# Reshaping a minibinder's interface with a cupin domain

The target, a cupin domain-containing protein from Actinomycetes: MRKLSLDALARHLAAHAATASSGRSAETVYGGHDHVLRQTLMVLQAGQSTAEHVGPGEATVYILRGRLRVVADQASWDGRGGDLIALPRTRHRIDAVADTVALLTVASY

The starting 78-residue minibinder: VTREELEAEFAKSDSDDPFHLYMAFMMLELNADEEEYAALAELQREAEAKGRRGLSGMTIRELYERYQRRLREVRRRQ

The binder lays its second helix across target strands carrying Arg24, Ala26, Arg38 and Val106, flanked by target loops carrying His33, His53 and Pro56. All structures and binding effects here are computed and would need confirming by experiment.

## Step 1: p.Glu29Arg/p.Asp33Glu

Binder Glu29 hydrogen-bonds to target His53 and, through its backbone, to target Arg24, while loop residue Asp33 grazes target Ser22. The pair gives a large predicted loss, with no reliable bound pose. Losing the His53 bond and adding positive charge near Arg24 could explain it, though neither change is tested alone.

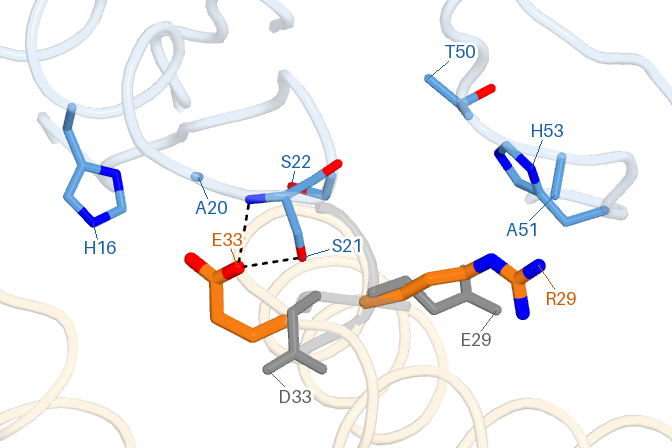
The p.Glu29Arg/p.Asp33Glu changes near target Ser22 and His53, with old side chains gray, new ones orange and target residues blue. Each close-up shows one of several predicted models, with close polar atoms joined by dashes; a bond that most other predictions lack is treated as absent in the text.

## Step 2: p.Met23Gln

Met23, in helix 2, rests against target Arg38 and Val106. Glutamine is computed to be unfavorable, and the binder's placement becomes uncertain. A polar amide probably suits this partly nonpolar surface poorly.

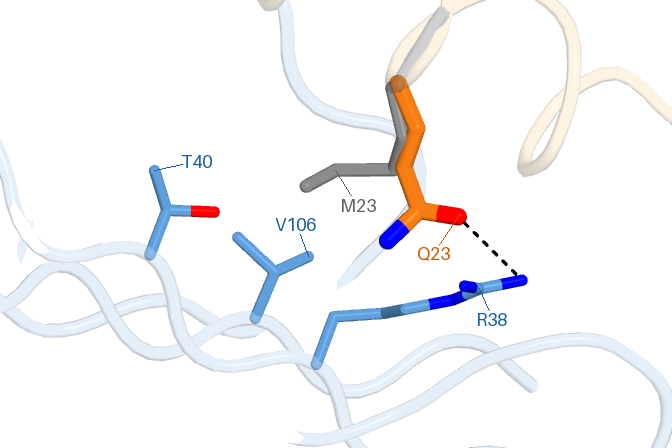
The p.Met23Gln change beside target Arg38, Thr40 and Val106.

## Step 3: p.His20Lys

Binder His20 touches target His33 and hydrogen-bonds to target Arg38. Lysine is expected to reduce affinity. No dependable pose emerges, but repulsion from Arg38 is a plausible cause.

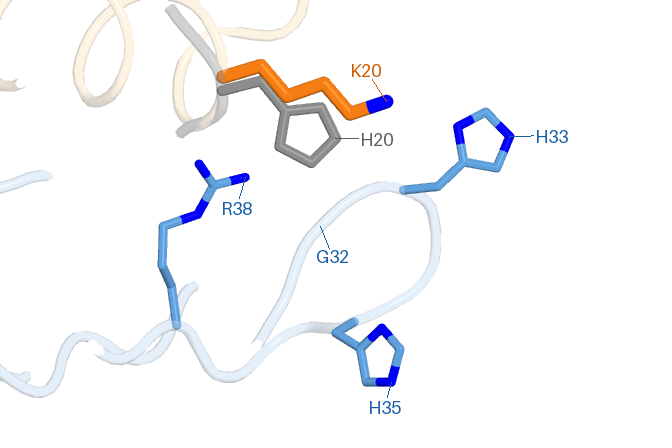
The p.His20Lys change beside target His33 and Arg38.

## Step 4: p.Phe25Gln/p.Glu29Asp

Both helix 2 residues engage target His53, Phe25 by packing and Glu29 by a hydrogen bond. The modelled interface deteriorates sharply, leaving no trustworthy pose. Removing the ring while shortening the acid may deprive His53 of both partners.

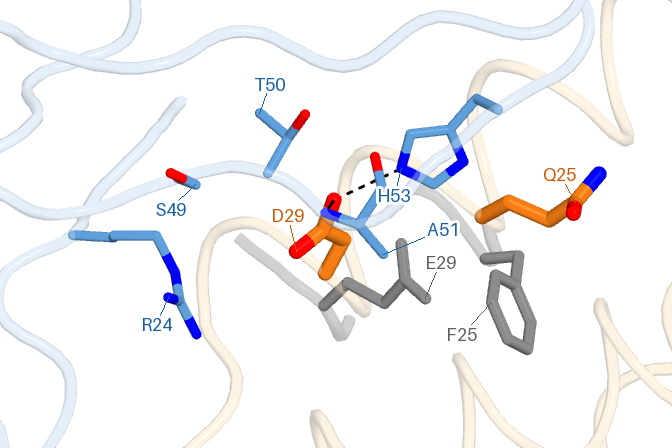
The p.Phe25Gln/p.Glu29Asp changes near target Arg24, Ala51 and His53.

## Step 5: p.Ser13Asp/p.Leu43Val/p.Gln44Arg

Loop residue Ser13 and helix 3 residue Leu43 have no lasting target contact, and Gln44 brushes target Glu52, His53 and Arg91. The trio brings a predicted gain and replaces the starting design as the current lead.

Asp13 now packs against target His33 and hydrogen-bonds to it. Val43 makes no steady contact, Arg44 stays marginal, and binder Phe19 loses touch with target Arg38. The acid–histidine pairing is the likeliest contributor, although it is not isolated.

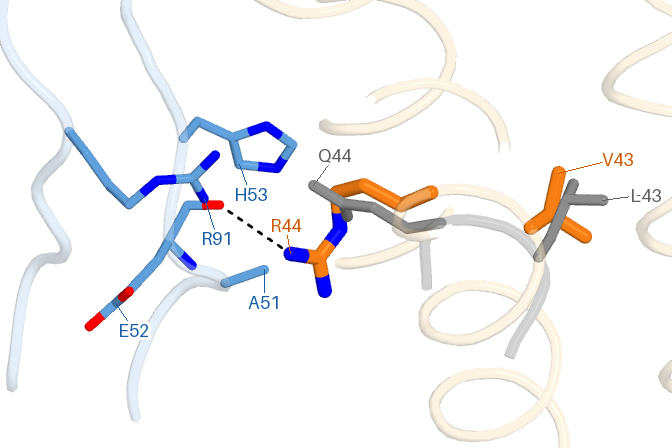
The p.Leu43Val/p.Gln44Arg changes with target Glu52, His53 and Arg91.

## Step 6: p.Leu30Pro

Leu30, late in helix 2, sits on target Ala26 and Met42. Proline is computed to be strongly unfavorable, and no convincing complex forms. It probably distorts the helix, lacking a backbone NH, while also giving up leucine's hydrophobic packing.

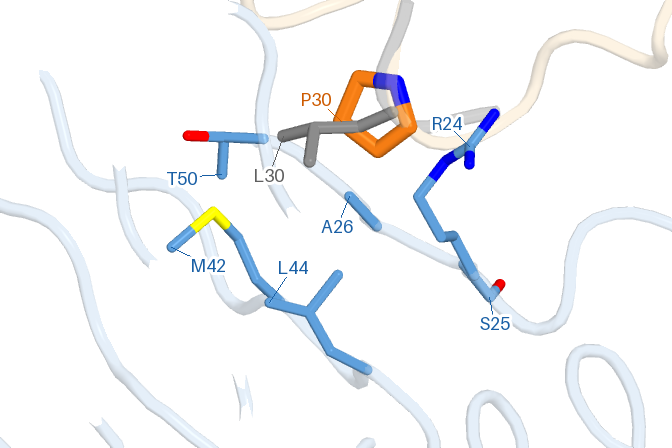
The p.Leu30Pro change near target Ala26 and Met42.

## Step 7: p.Asp33Thr

Binder Asp33 skims target Ser21 and Ser22. Predicted affinity is about the same with threonine, so aspartate stays. Thr33 remains peripheral. Backbone hydrogen bonds appear from binder Leu30 and Ala32 to target Ser25 and Ser22, respectively, but bring no evident net benefit.

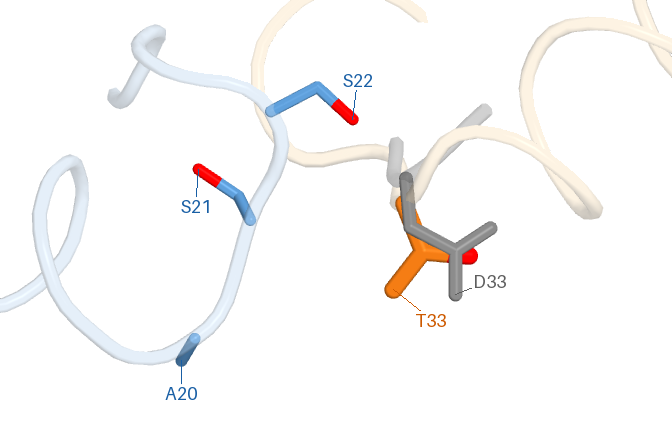
The p.Asp33Thr change beside target Ala20, Ser21 and Ser22.

## Step 8: p.Met23Trp

Binder Met23 still lies against target Arg38 and Val106. Tryptophan is computed to be roughly neutral and is not kept. It retains Arg38 and trades Val106 for packing and a hydrogen bond with target Thr28. Taken with glutamine, this suggests that nonpolar bulk matters more here than exact shape.

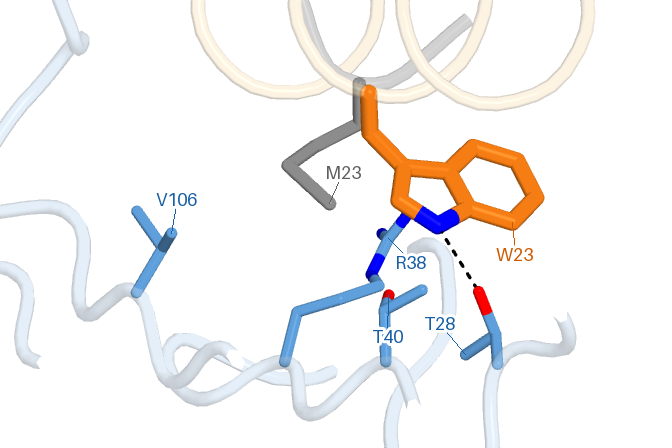
The p.Met23Trp change among target Thr28, Arg38 and Val106.

## Step 9: p.Asn31Arg/p.Arg44Ala

Asn31 ends helix 2 and hydrogen-bonds to the backbone of target Ala26, while binder Arg44 lightly touches target Ala51, Glu52 and His53. A large predicted loss follows, without a reliable pose. Arginine may be too long to reproduce asparagine's bond, but the alanine could also contribute.

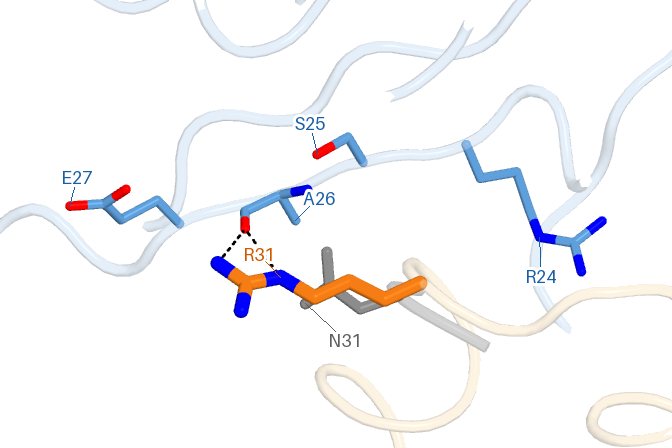
The p.Asn31Arg change near target Arg24, Ala26 and Glu27.

## Step 10: p.His20Tyr

In the current lead, His20 leans on target His33. Tyrosine leaves expected affinity essentially unchanged and is not adopted. It keeps that packing and hydrogen-bonds to the target backbone at His33 and His35. These bonds may only repay the cost of displacing water.

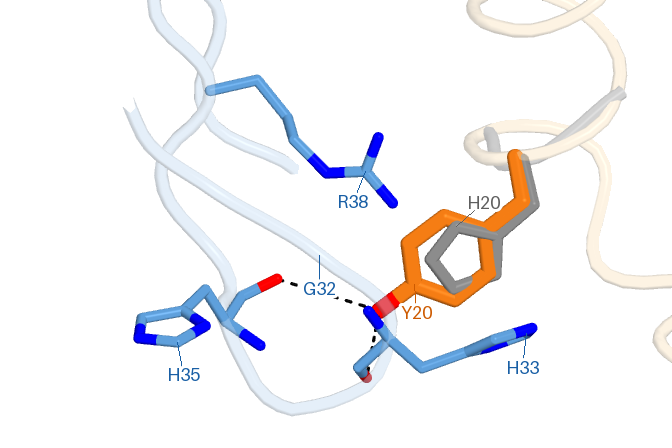
The p.His20Tyr change beside target His33 and His35.

## Step 11: p.Phe19Leu/p.His20Asp

Early in helix 2, Phe19 covers target Pro56, Val106 and Ser108, and His20 meets target His33. The modelled interface improves, and both changes join the current lead.

Leu19 contacts target Arg38 and Ser108, and binder Tyr22 reaches target Val106. Asp20 hydrogen-bonds to His33 and forms a salt bridge with Arg38. Charge complementarity would fit the loss with lysine and the tie with tyrosine, though leucine's share cannot be separated.

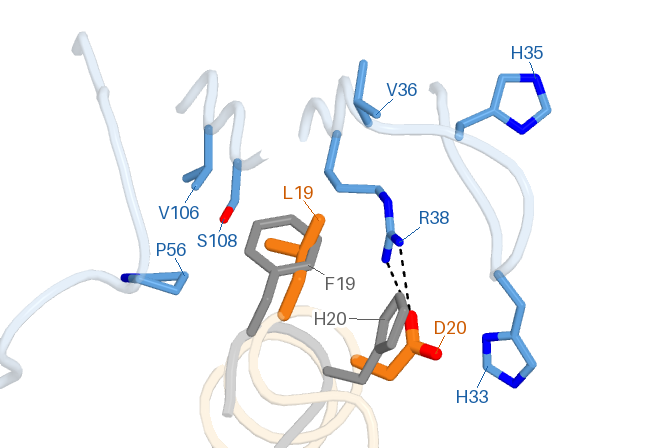
The p.Phe19Leu/p.His20Asp changes near target His33, Arg38 and Ser108.

## Step 12: p.Leu19Tyr/p.Tyr22Phe/p.Arg44His

Binder Leu19 touches target Arg38 and Ser108, and Tyr22 spans target His53, Gly55, Pro56 and Val106. Arg44 now rests on target His53, near the like charge of target Arg91. This combination is expected to reduce affinity greatly.

Tyr19 leaves Arg38 but gains packing and hydrogen bonds to the target backbone at Pro56 and Ala107. Phe22 loses Val106, and His44 only grazes target Glu52. The contacts do not clearly explain so large a loss.

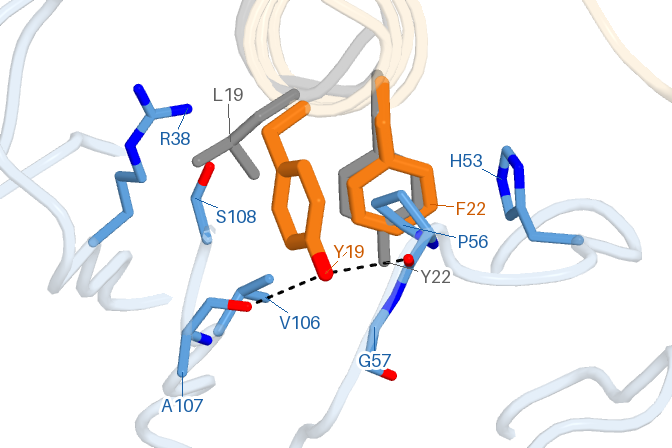
The p.Leu19Tyr/p.Tyr22Phe changes near target Pro56, Val106 and Ala107.

## Step 13: p.Arg44Tyr/p.Arg53Lys

Binder Arg44 lies against target His53, and loop residue Arg53 brushes target Val54. Together the changes are computed to be unfavorable. Tyr44 makes only glancing contacts and Lys53 none that last, so lost packing may outweigh any relief of repulsion from target Arg91.

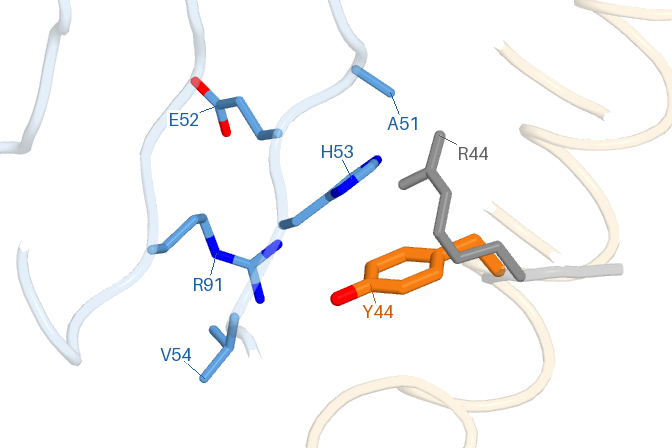
The p.Arg44Tyr change near target His53, Val54 and Arg91.

## Step 14: p.Ser15Asn/p.Arg53Trp

In the binder's loops, Ser15 sits against target His33 and Arg53 skims target Val54. The result is a predicted loss. Trp53 gains packing with target Gly55 and Pro56, but Asn15 leaves His33, and binder Asp13 and Asp20 both lose their hydrogen bonds to it. Disrupting that cluster probably costs more than the ring adds.

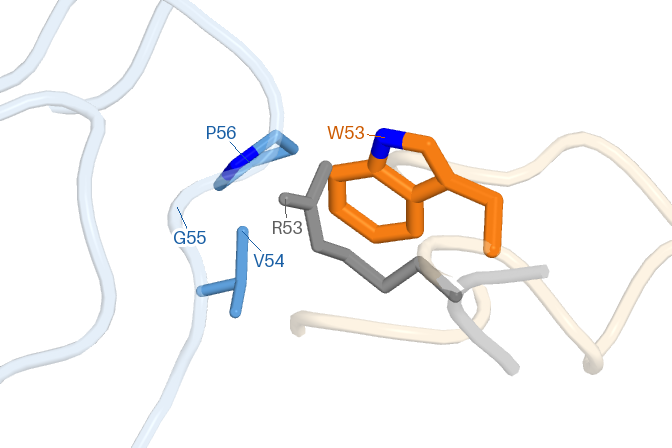
The p.Arg53Trp change beside target Val54, Gly55 and Pro56.

## Step 15: p.Ala41Met

Ala41, in helix 3, has no persistent target contact. Methionine is expected to enhance affinity and enters the current lead.

Met41 takes over packing against target Ala51 from binder Tyr37. Binder Glu29 and Arg44 gain hydrogen bonds to the target backbone at Ala51 and Glu52, respectively, while Tyr22 loses target Val106. The longer nonpolar side chain seems to seat this target loop more snugly.

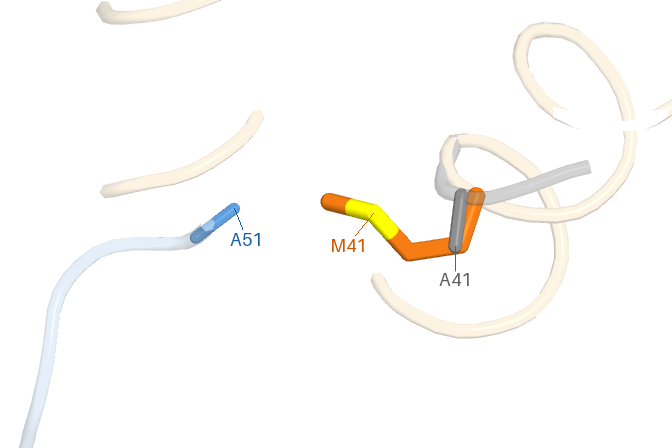
The p.Ala41Met change beside target Ala51.

## Step 16: p.Phe25Leu/p.Asn31Ser/p.Tyr37Asp

Binder Phe25 contacts target His53, Asn31 bonds to target Ala26's backbone, and Tyr37 in helix 3 grazes target Arg24 and Ala51. The modelled interface deteriorates severely. Asp37 forms a salt bridge with Arg24, but Leu25 loses His53 and Ser31 loses the backbone bond. The smaller side chains probably cannot reach those partners, though no single change can be blamed.

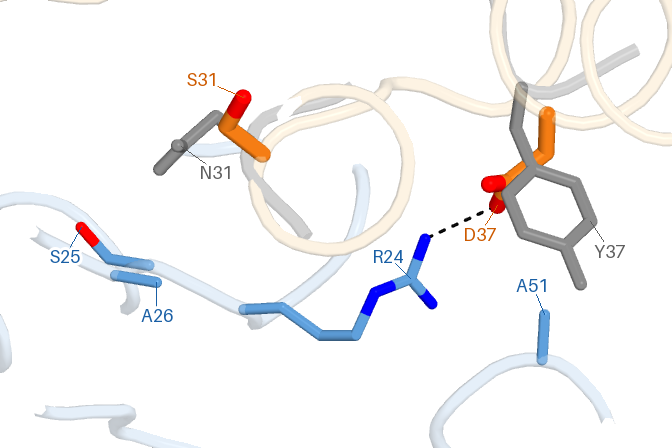
The p.Asn31Ser/p.Tyr37Asp changes near target Arg24, Ala26 and Ala51.

## The resulting design

The best design carries p.Ser13Asp/p.Phe19Leu/p.His20Asp/p.Ala41Met/p.Leu43Val/p.Gln44Arg. It shows a large predicted gain over the start, with a confidently modelled interface.

Its sequence: VTREELEAEFAKDDSDDPLDLYMAFMMLELNADEEEYAALMEVRREAEAKGRRGLSGMTIRELYERYQRRLREVRRRQ

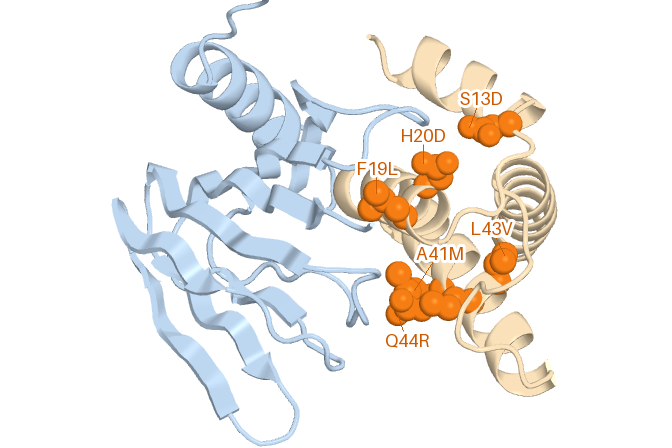
The whole final complex, with the target pale blue, the binder pale orange and changed side chains as orange spheres.

## What this target wants

The predictions favor acids at binder positions 13 and 20, with a small Ser15, around target His33 and Arg38. They also favor nonpolar packing from binder Leu19, Met23 (or tryptophan) and Leu30, plus Met41 against target Ala51. Around target His53, the preferred designs keep the binder's aromatic Tyr22 and Phe25 and full-length Glu29, while Asn31 and Arg44 bond to the target backbone. Of the gains, only Met41's is isolated by a single change.

The models disfavor positive charge at binder position 20, a polar amide at 23 and proline at 30. Combinations that replace Phe25, Glu29 or Asn31 fare especially badly, so new contacts are best sought with these left intact.